Student: The target is a TonB C-terminal domain-containing protein from unclassified Acidobacteriota.

Target sequence: MGGVVGGLPQAPPPPARVVRIGGQLVAPRKVRDVQPVYPDLAVQSRVSAVVILEARVDTRGHVKTVTVLKGHPLFDDAALAAVKQWRYQPLLLNGEPTEFILTVTVLFNLQNR

Starting nanobody, numbered sequentially: EVQLAESGGGLVEPGGSLRLSCAASGRFKGIYLMGWGRQAPGKQRELVATINSGGNTFYVDSVKGRFTISRDNAKNTVYLQMNSLKPEDTAVYYCNALFWDEDGNATVSWGQGTQVTVSS

A model of the two together, with the target as the first chain:
């Protein structure tokens, strides 16, 4: 009663490779840059802020997940909505497309309009 | 397209309370920031309160401790509980939302406003 033909569980997929951008590893170029919508309530009250986010980019260069690291209740959702639409060139390590994580900064400043 | 419908305004004596509601309807994938602005006669519209998709709130100083914003995501509705109302709170109150439409774009919408009058 040696084996069970066709009944063995499939091996789990190998762990995804994800590298963190920083130090000497430079992020690929951003090829789609969607600007955040400045919330109308913040414009009228002249509120400005900087939102710092962490983005995970898949092997095709698409933003997979985004989390706010340091934010502002008025601006976080606009920053999230914009960054989720960004696209980068794929990161190639030794010729292999690789997922990466990077820190991005979104500035909401009325003087820069 | 998204529509915002405010309700709950009215005439109230100083020290009184009102609860404003704003319901979103139409075609969208989700709603991000929701909030309230107000405009008194002869003045510019000003921020009152916001609540983002994560539940974090922001209030202007003049309403802190008196107004409370909340949201019911199942009903796509934001509420503003206004307590200890003062004559200077008299204004048209406008609902505002940032939402993600079906094409994946972030868009902003305003309601038509609801009048709040605080007077003896």
């Amino acid at each position: 009663m040696g084996g069970v033909v066709g009944g063995l569980p499939q091996a789990p997929p190998p762990p995804a490779r994800v590298v963190r951008i920083g130090g000497q590893l430079v992020a690929p170029r951003k090829v789609r840059d969607v600007q955040p919508v400045y919330p109308d309530l913040a414009v009228q009250s002249r509120v400005s802020a900087v939102v710092i986010l962490e983005a995970r980019v898949d092997t095709r260069g698409h933003v997979k997940t985004v989390t706010v690291l340091k934010g502002h209740p008025l601006f976080d959702d606009a920053a999230l909505a914009a960054v989720k639409q960004w696209r980068y060139q794929p990161l190639l390590l030794n010729g292999e497309p690789t997922e990466f994580i990077l820190t991005v900064t979104v500035l909401f400043n009325l003087q820069n309009r | 397209e998204v529509q915002l419908a405010e309700s709950g305004g009215g005439l109230v004596e100083p020290g009184g309370s009102l609860r404003l509601s704003c319901a979103a309807s139409g075609r969208f994938k989700g709603i991000y920031l929701m909030g309230w602005g107000r405009q008194a006669p002869g003045k510019q519209r000003e921020l009152v309160a916001t609540i983002n998709s994560g539940g974090n709130t922001f209030y202007v100083d003049s309403v802190k401790g008196r107004f409370t914003i909340s949201r019911d995501n199942a009903k796509n509705t934001v509420y503003l509980q206004m307590n200890s109302l003062k004559p200077e709170d008299t204004a048209v109150y406008y609902c505002n939302a940032l939402f993600w439409d079906e094409d994946g774009n972030a868009t902003v919408s305003w309601g038509q406003g609801t009048q709040v009058t605080v007077s003896s």

Every structure and binding outcome here is predicted by computation rather than measured.

What happens in the first step, with the binder replacements N96W and G104F?

Tutor: In CDR3, N96 rests against target L41, and the backbone of G104 hydrogen-bonds to target Q85. Predicted affinity decreases sharply, so the starting design stays. No reliable binding pose emerges. Either large ring may crowd the interface, but their effects cannot be separated.

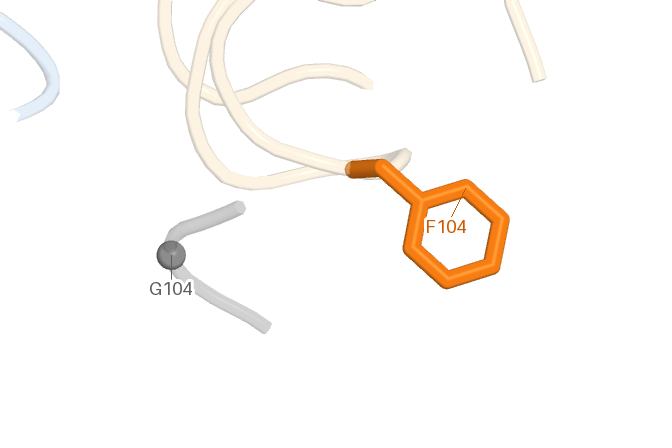
G104F is overlaid on the earlier pose, old side chain gray and new orange, with no target residue (blue in close-ups) near enough to draw. Here and below, any dashes link polar atoms that lie close in one sampled model; only those that persist from model to model count as bonds in the text.

Student: What about G35E, L98V and G104L?

Tutor: G35 in CDR1 grazes target L41, L98 in CDR3 meets target V37, D77 and A78, and G104 bonds to target Q85. The combination is predicted to be severely damaging. With no dependable pose, I can only suspect a buried charge near target L41, or valine's shorter reach.

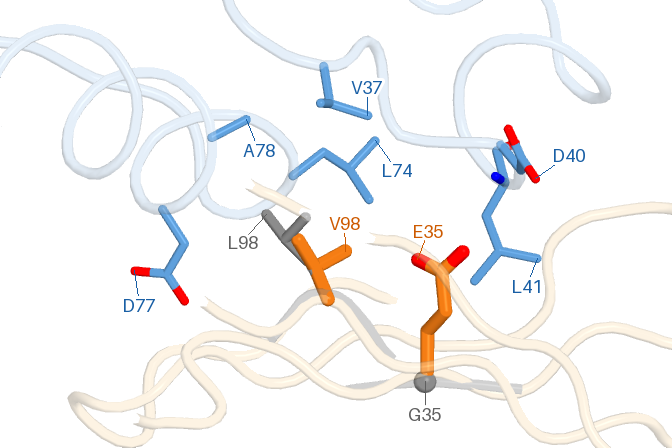
L98V and G35E are overlaid on the earlier pose near target V37, L41, D77 and A78.

Student: And T50M with N52I, in CDR2?

Tutor: T50 touches target L74, and N52 hydrogen-bonds to the backbone of target P73. Predicted affinity decreases greatly, and the binder's placement becomes uncertain. Isoleucine's side chain cannot make that bond, and methionine may be too long.

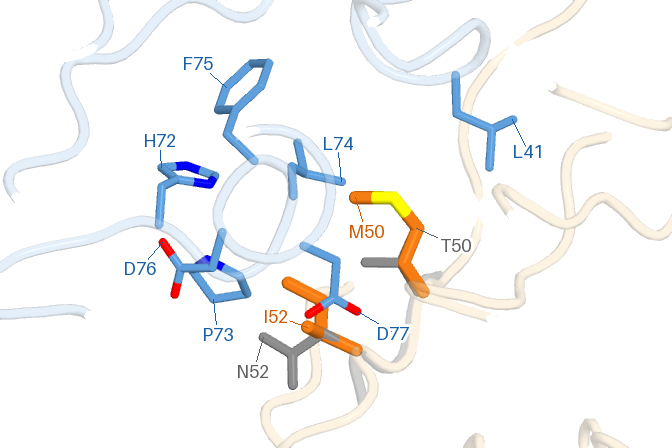
T50M and N52I are overlaid on the earlier pose beside target L41, P73 and L74.

Student: How do Y32T and F58W fare?

Tutor: Y32 in CDR1 lies against target D77 and A81, and F58 in CDR2 against target H72 and L74. This pair is predicted to be very damaging. No trustworthy contacts show why, though tryptophan might be too broad for that target loop.

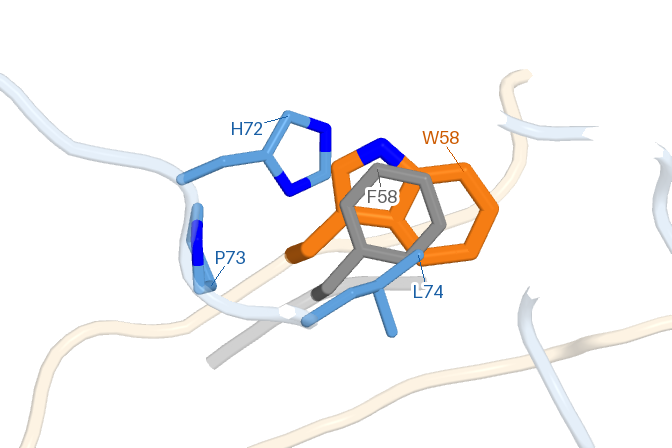
F58W appears with target H72, P73 and L74.

Student: What do L33P and T57V do?

Tutor: L33 in CDR1 contacts target P39 and L74, and its backbone hydrogen-bonds to target D77. T57 in CDR2 only brushes target P73. Predicted affinity decreases. Binder P33 touches just target D77, without the bond, while V57 remains peripheral. Nearby packing shifts: binder W100 gains target A78 and A81 as L98 and Y32 lose them. Proline lacks a backbone amide hydrogen and leucine's reach, making it the likelier cause.

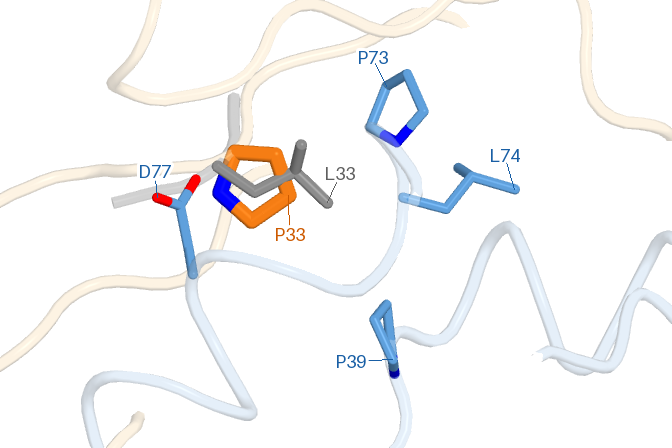
L33P is shown with target P39, L74 and D77.

Student: Suppose the step is T50I, N96V and V108Y?

Tutor: T50 meets target L74, N96 meets target L41, and V108 in CDR3 skims target V37 and D40. Predicted affinity decreases steeply, leaving no convincing pose. Greasier side chains near the target's leucines sound suitable, but their shapes, or the tyrosine's bulk, may not fit.

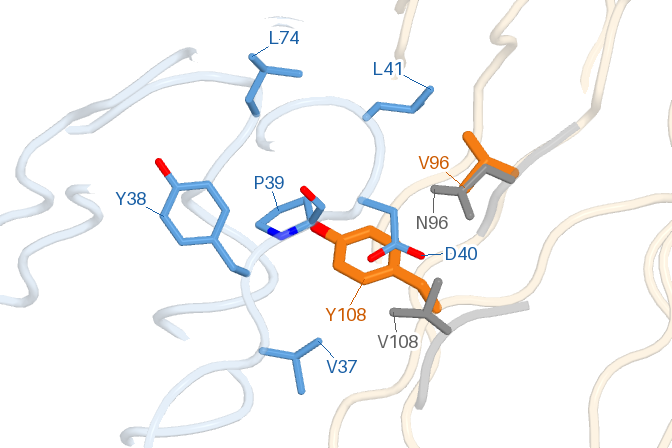
V108Y and N96V are overlaid on the earlier pose near target V37, D40 and L41.

Student: What comes of N52H, F58Y and V108P?

Tutor: N52 bonds to target P73, F58 leans on target H72 and L74, and V108 lightly touches target V37 and D40. Together the replacements are predicted to be highly damaging. The pose is unresolved. Histidine might disrupt the bond, or proline might distort CDR3.

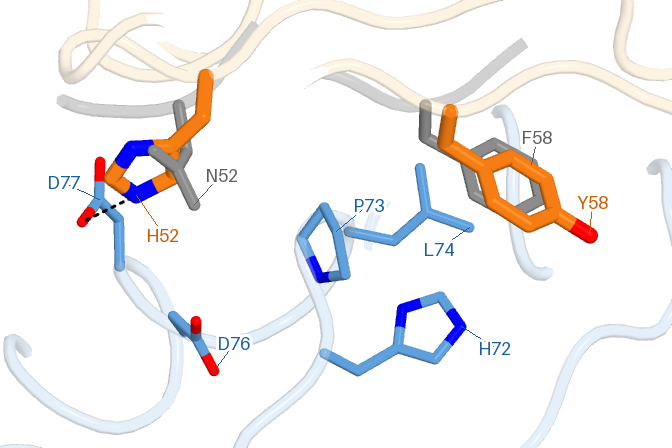
N52H and F58Y appear beside target H72, P73 and L74.

Student: And S53N, T57I and G104K?

Tutor: S53 in CDR2 hydrogen-bonds to target D77 through both backbone and side chain. T57 grazes target P73, and G104 bonds to target Q85. Predicted affinity decreases drastically, with no credible pose. Serine's short hydroxyl may suit that carboxylate better than a longer amide, though this step does not isolate it.

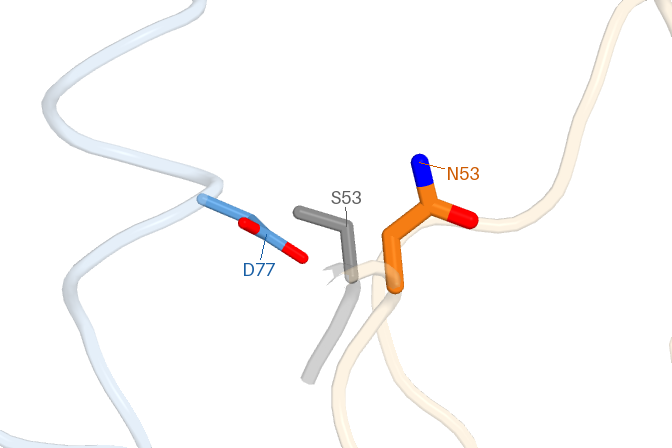
S53N is drawn with target D77.

Student: How about Y32I with G104N?

Tutor: Y32 contacts target D77 and A81, and G104 has its backbone bond to target Q85. The pair is predicted to be damaging. Binder I32 keeps only target D77, and N104 has no stable contact. Binder L33 also loses its bond to target D77, and L98 its contact with target A78. The missing hydrogen bonds plausibly explain the decline.

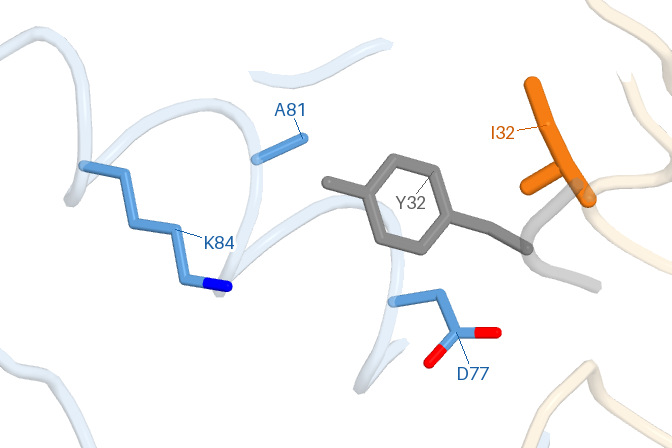
Y32I is shown beside target D77, A81 and K84.

Student: What follows from Y32L, N52F and N56Q?

Tutor: Y32 sits against target D77 and A81. In CDR2, N52 bonds to target P73 and N56 rests on it. Predicted affinity decreases sharply, and the binder finds no clear placement. Phenylalanine adds bulk and cannot supply asparagine's bond, which may contribute.

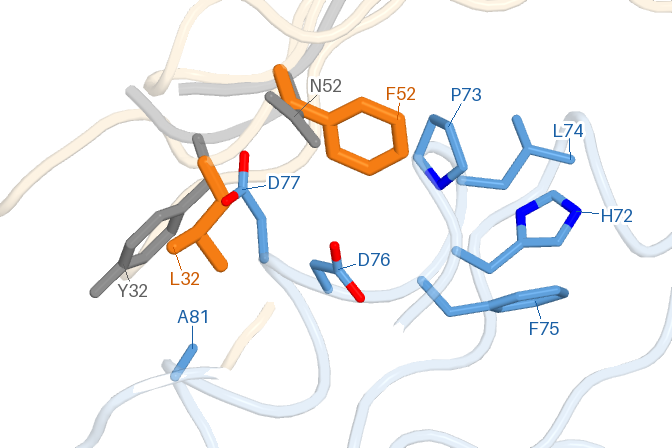
Y32L and N52F are overlaid on the earlier pose near target P73, D77 and A81.

Student: And L33M with N52R?

Tutor: L33 touches target P39 and L74 and bonds to target D77, while N52 bonds to target P73. This step is predicted to be strongly damaging, so the starting design remains the best design so far. There is no reliable pose to inspect. Arginine could complement the target's nearby aspartates, but both new side chains may be too long or flexible.

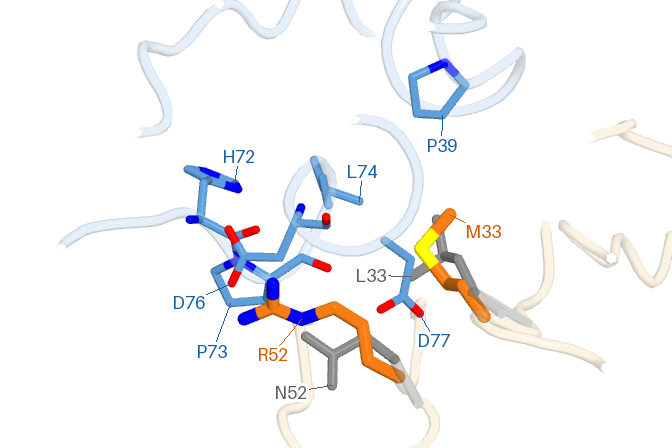
L33M and N52R are overlaid on the earlier pose among target P39, P73, L74, D76 and D77.

Student: What do Y32G and N56S bring?

Tutor: Y32 lies on target D77 and A81, and N56 on target P73. Predicted affinity increases, making this the best design so far, and both replacements carry forward. Binder G32 scarcely reaches target D77, while S56 still meets target P73. The contacts do not explain the gain. Perhaps less bulk, or glycine's flexibility, lets the loops settle.

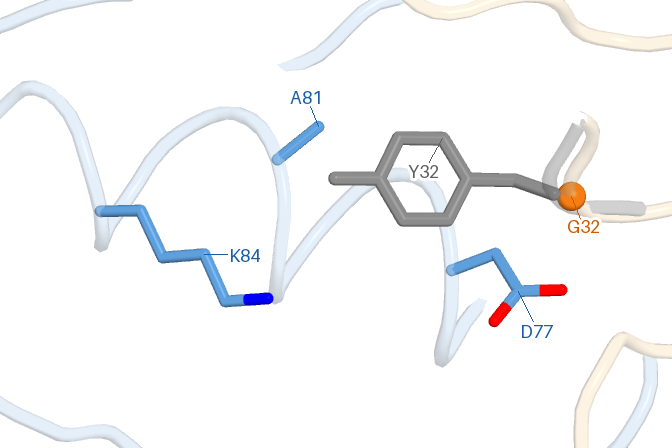
Y32G appears with target D77, A81 and K84.

Student: From that design, what about L33E and S56A?

Tutor: L33 covers target P39 and L74 and bonds to target D77, and S56 touches target P73. The pair is predicted to be damaging and is dropped. Binder E33 keeps the backbone bond but loses the packing and puts negative charge beside target D77. Binder A56 still touches target P73, but N52 loses its bond there. Repulsion and lost hydrophobic contact probably outweigh the contacts the framework gains with target Q44 and S45.

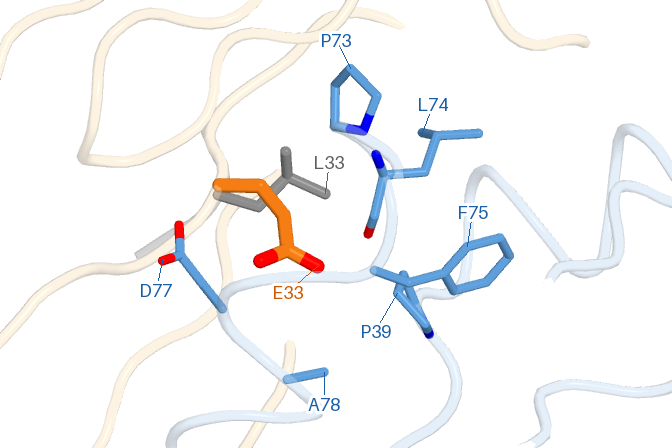
L33E is drawn with target P39, L74 and D77.

Student: How do G54L and F58Y turn out?

Tutor: G54 in CDR2 has no consistent target contact, and F58 rests on target H72 and L74. This step is predicted to be advantageous, and both replacements join the best design so far. Binder L54 reaches target V68 and D76, while Y58 preserves the ring's contacts. The added packing may help, although neither replacement is tested alone. Evidently F58Y can be accommodated, which points suspicion at its earlier companions, N52H and V108P.

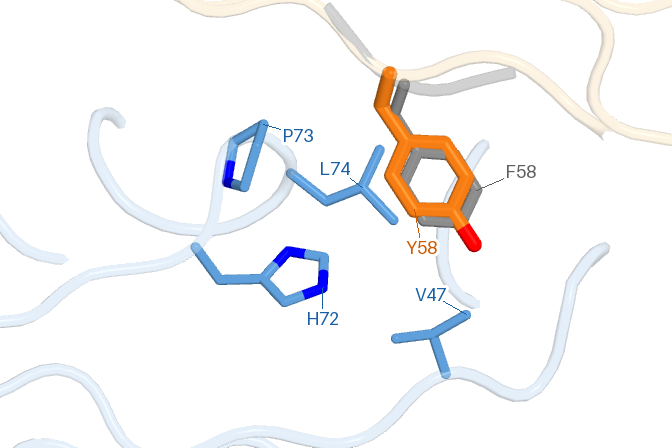
F58Y is shown with target V47, H72, P73 and L74.

Student: What happens with G30F, G104L and V108T?

Tutor: G30 in CDR1 makes no lasting contact, G104 bonds to target Q85, and V108 now presses against target D40. Predicted affinity increases, and all three are kept. Binder F30 still has no steady partner, L104 trades the bond for packing against target Q85, and T108 both touches and hydrogen-bonds to target D40.

Elsewhere, binder L33 gains target L41, L98 shifts from target A78 to P39, W100 picks up target A78, and L54 loses target V68. Threonine offers a carboxylate a hydroxyl while keeping valine's shape, a plausible benefit, but the credit belongs to the set.

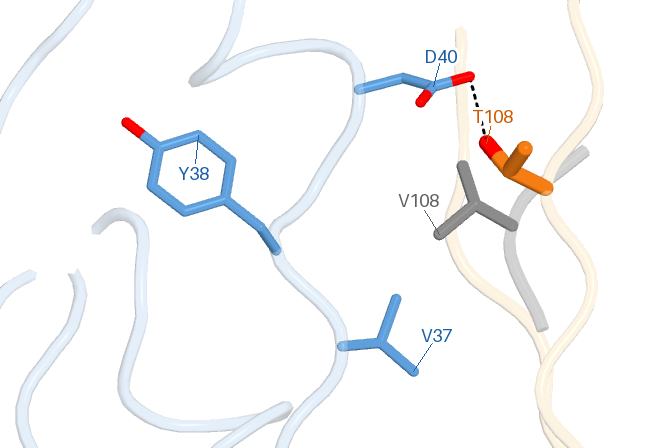
V108T appears beside target V37, Y38 and D40.

Student: And G32S with M34V?

Tutor: In CDR1, G32 just brushes target D77, and M34 target L41. Predicted affinity decreases, so neither replacement stays. Binder S32 now packs against target D77, and V34 remains marginal. However, binder L54, L98 and W100 lose contact with target D76, P39 and D77, respectively. Either replacement may nudge CDR1 and displace the neighboring loops.

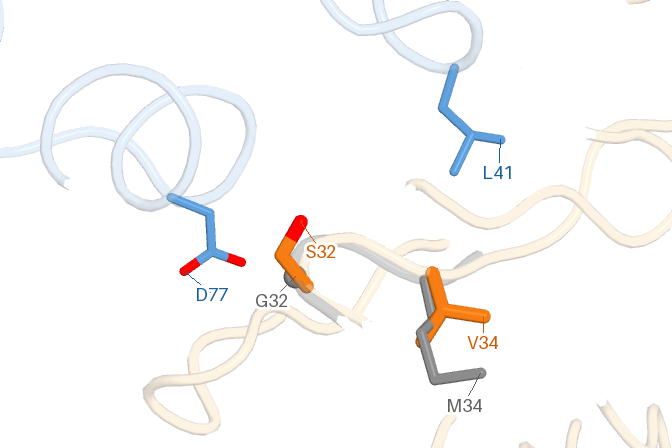
G32S and M34V are shown with target L41 and D77.

Student: Which design is best overall?

Tutor: The one carrying G30F, Y32G, G54L, N56S, F58Y, G104L and V108T. Its predicted affinity increases greatly over the start, and its interface is modelled with confidence.

Final sequence: EVQLAESGGGLVEPGGSLRLSCAASGRFKFIGLMGWGRQAPGKQRELVATINSLGSTYYVDSVKGRFTISRDNAKNTVYLQMNSLKPEDTAVYYCNALFWDEDLNATTSWGQGTQVTVSS

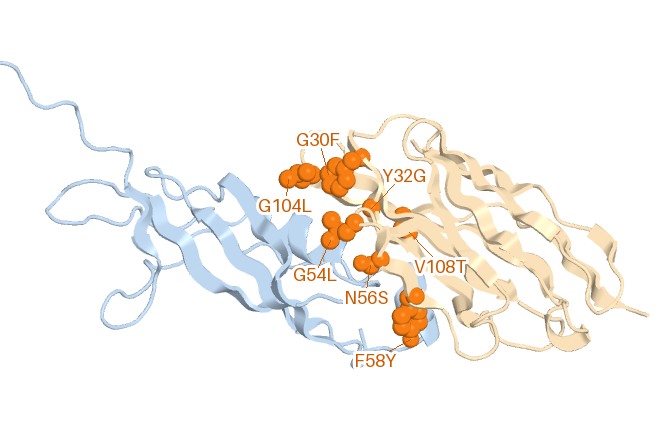
The final complex shows the target in pale blue and the binder in pale orange, with side chains that differ from the start as orange spheres.

Student: What does this target want from a binder?

Tutor: The predictions favor close-fitting, largely nonpolar cover for target P39, L41 and L74. Binder L33 touches all three, supported by L47, T50, N96, L98 and W110. They also favor phenylalanine or tyrosine at binder position 58, against target H72 and L74.

Around that patch, they favor neutral hydrogen-bond donors facing the target's acids. Binder S53 and the L33 backbone bond to target D77, binder N52 to target D76 and the P73 backbone, and binder T108 and W110 to target D40. Binder W100 lays its ring along the target helix at D77, A78 and A81. The best model also has glycine at binder position 32, a small serine at 56, and leucines at 54 and 104 that reach target D76 and Q85.

The predictions argue against proline or negative charge at binder position 33, larger residues at 50, 52 and 53, and disturbing N96 or L98. Because every step combines replacements, these preferences remain inferences, and a replacement from a losing combination may still work with different partners.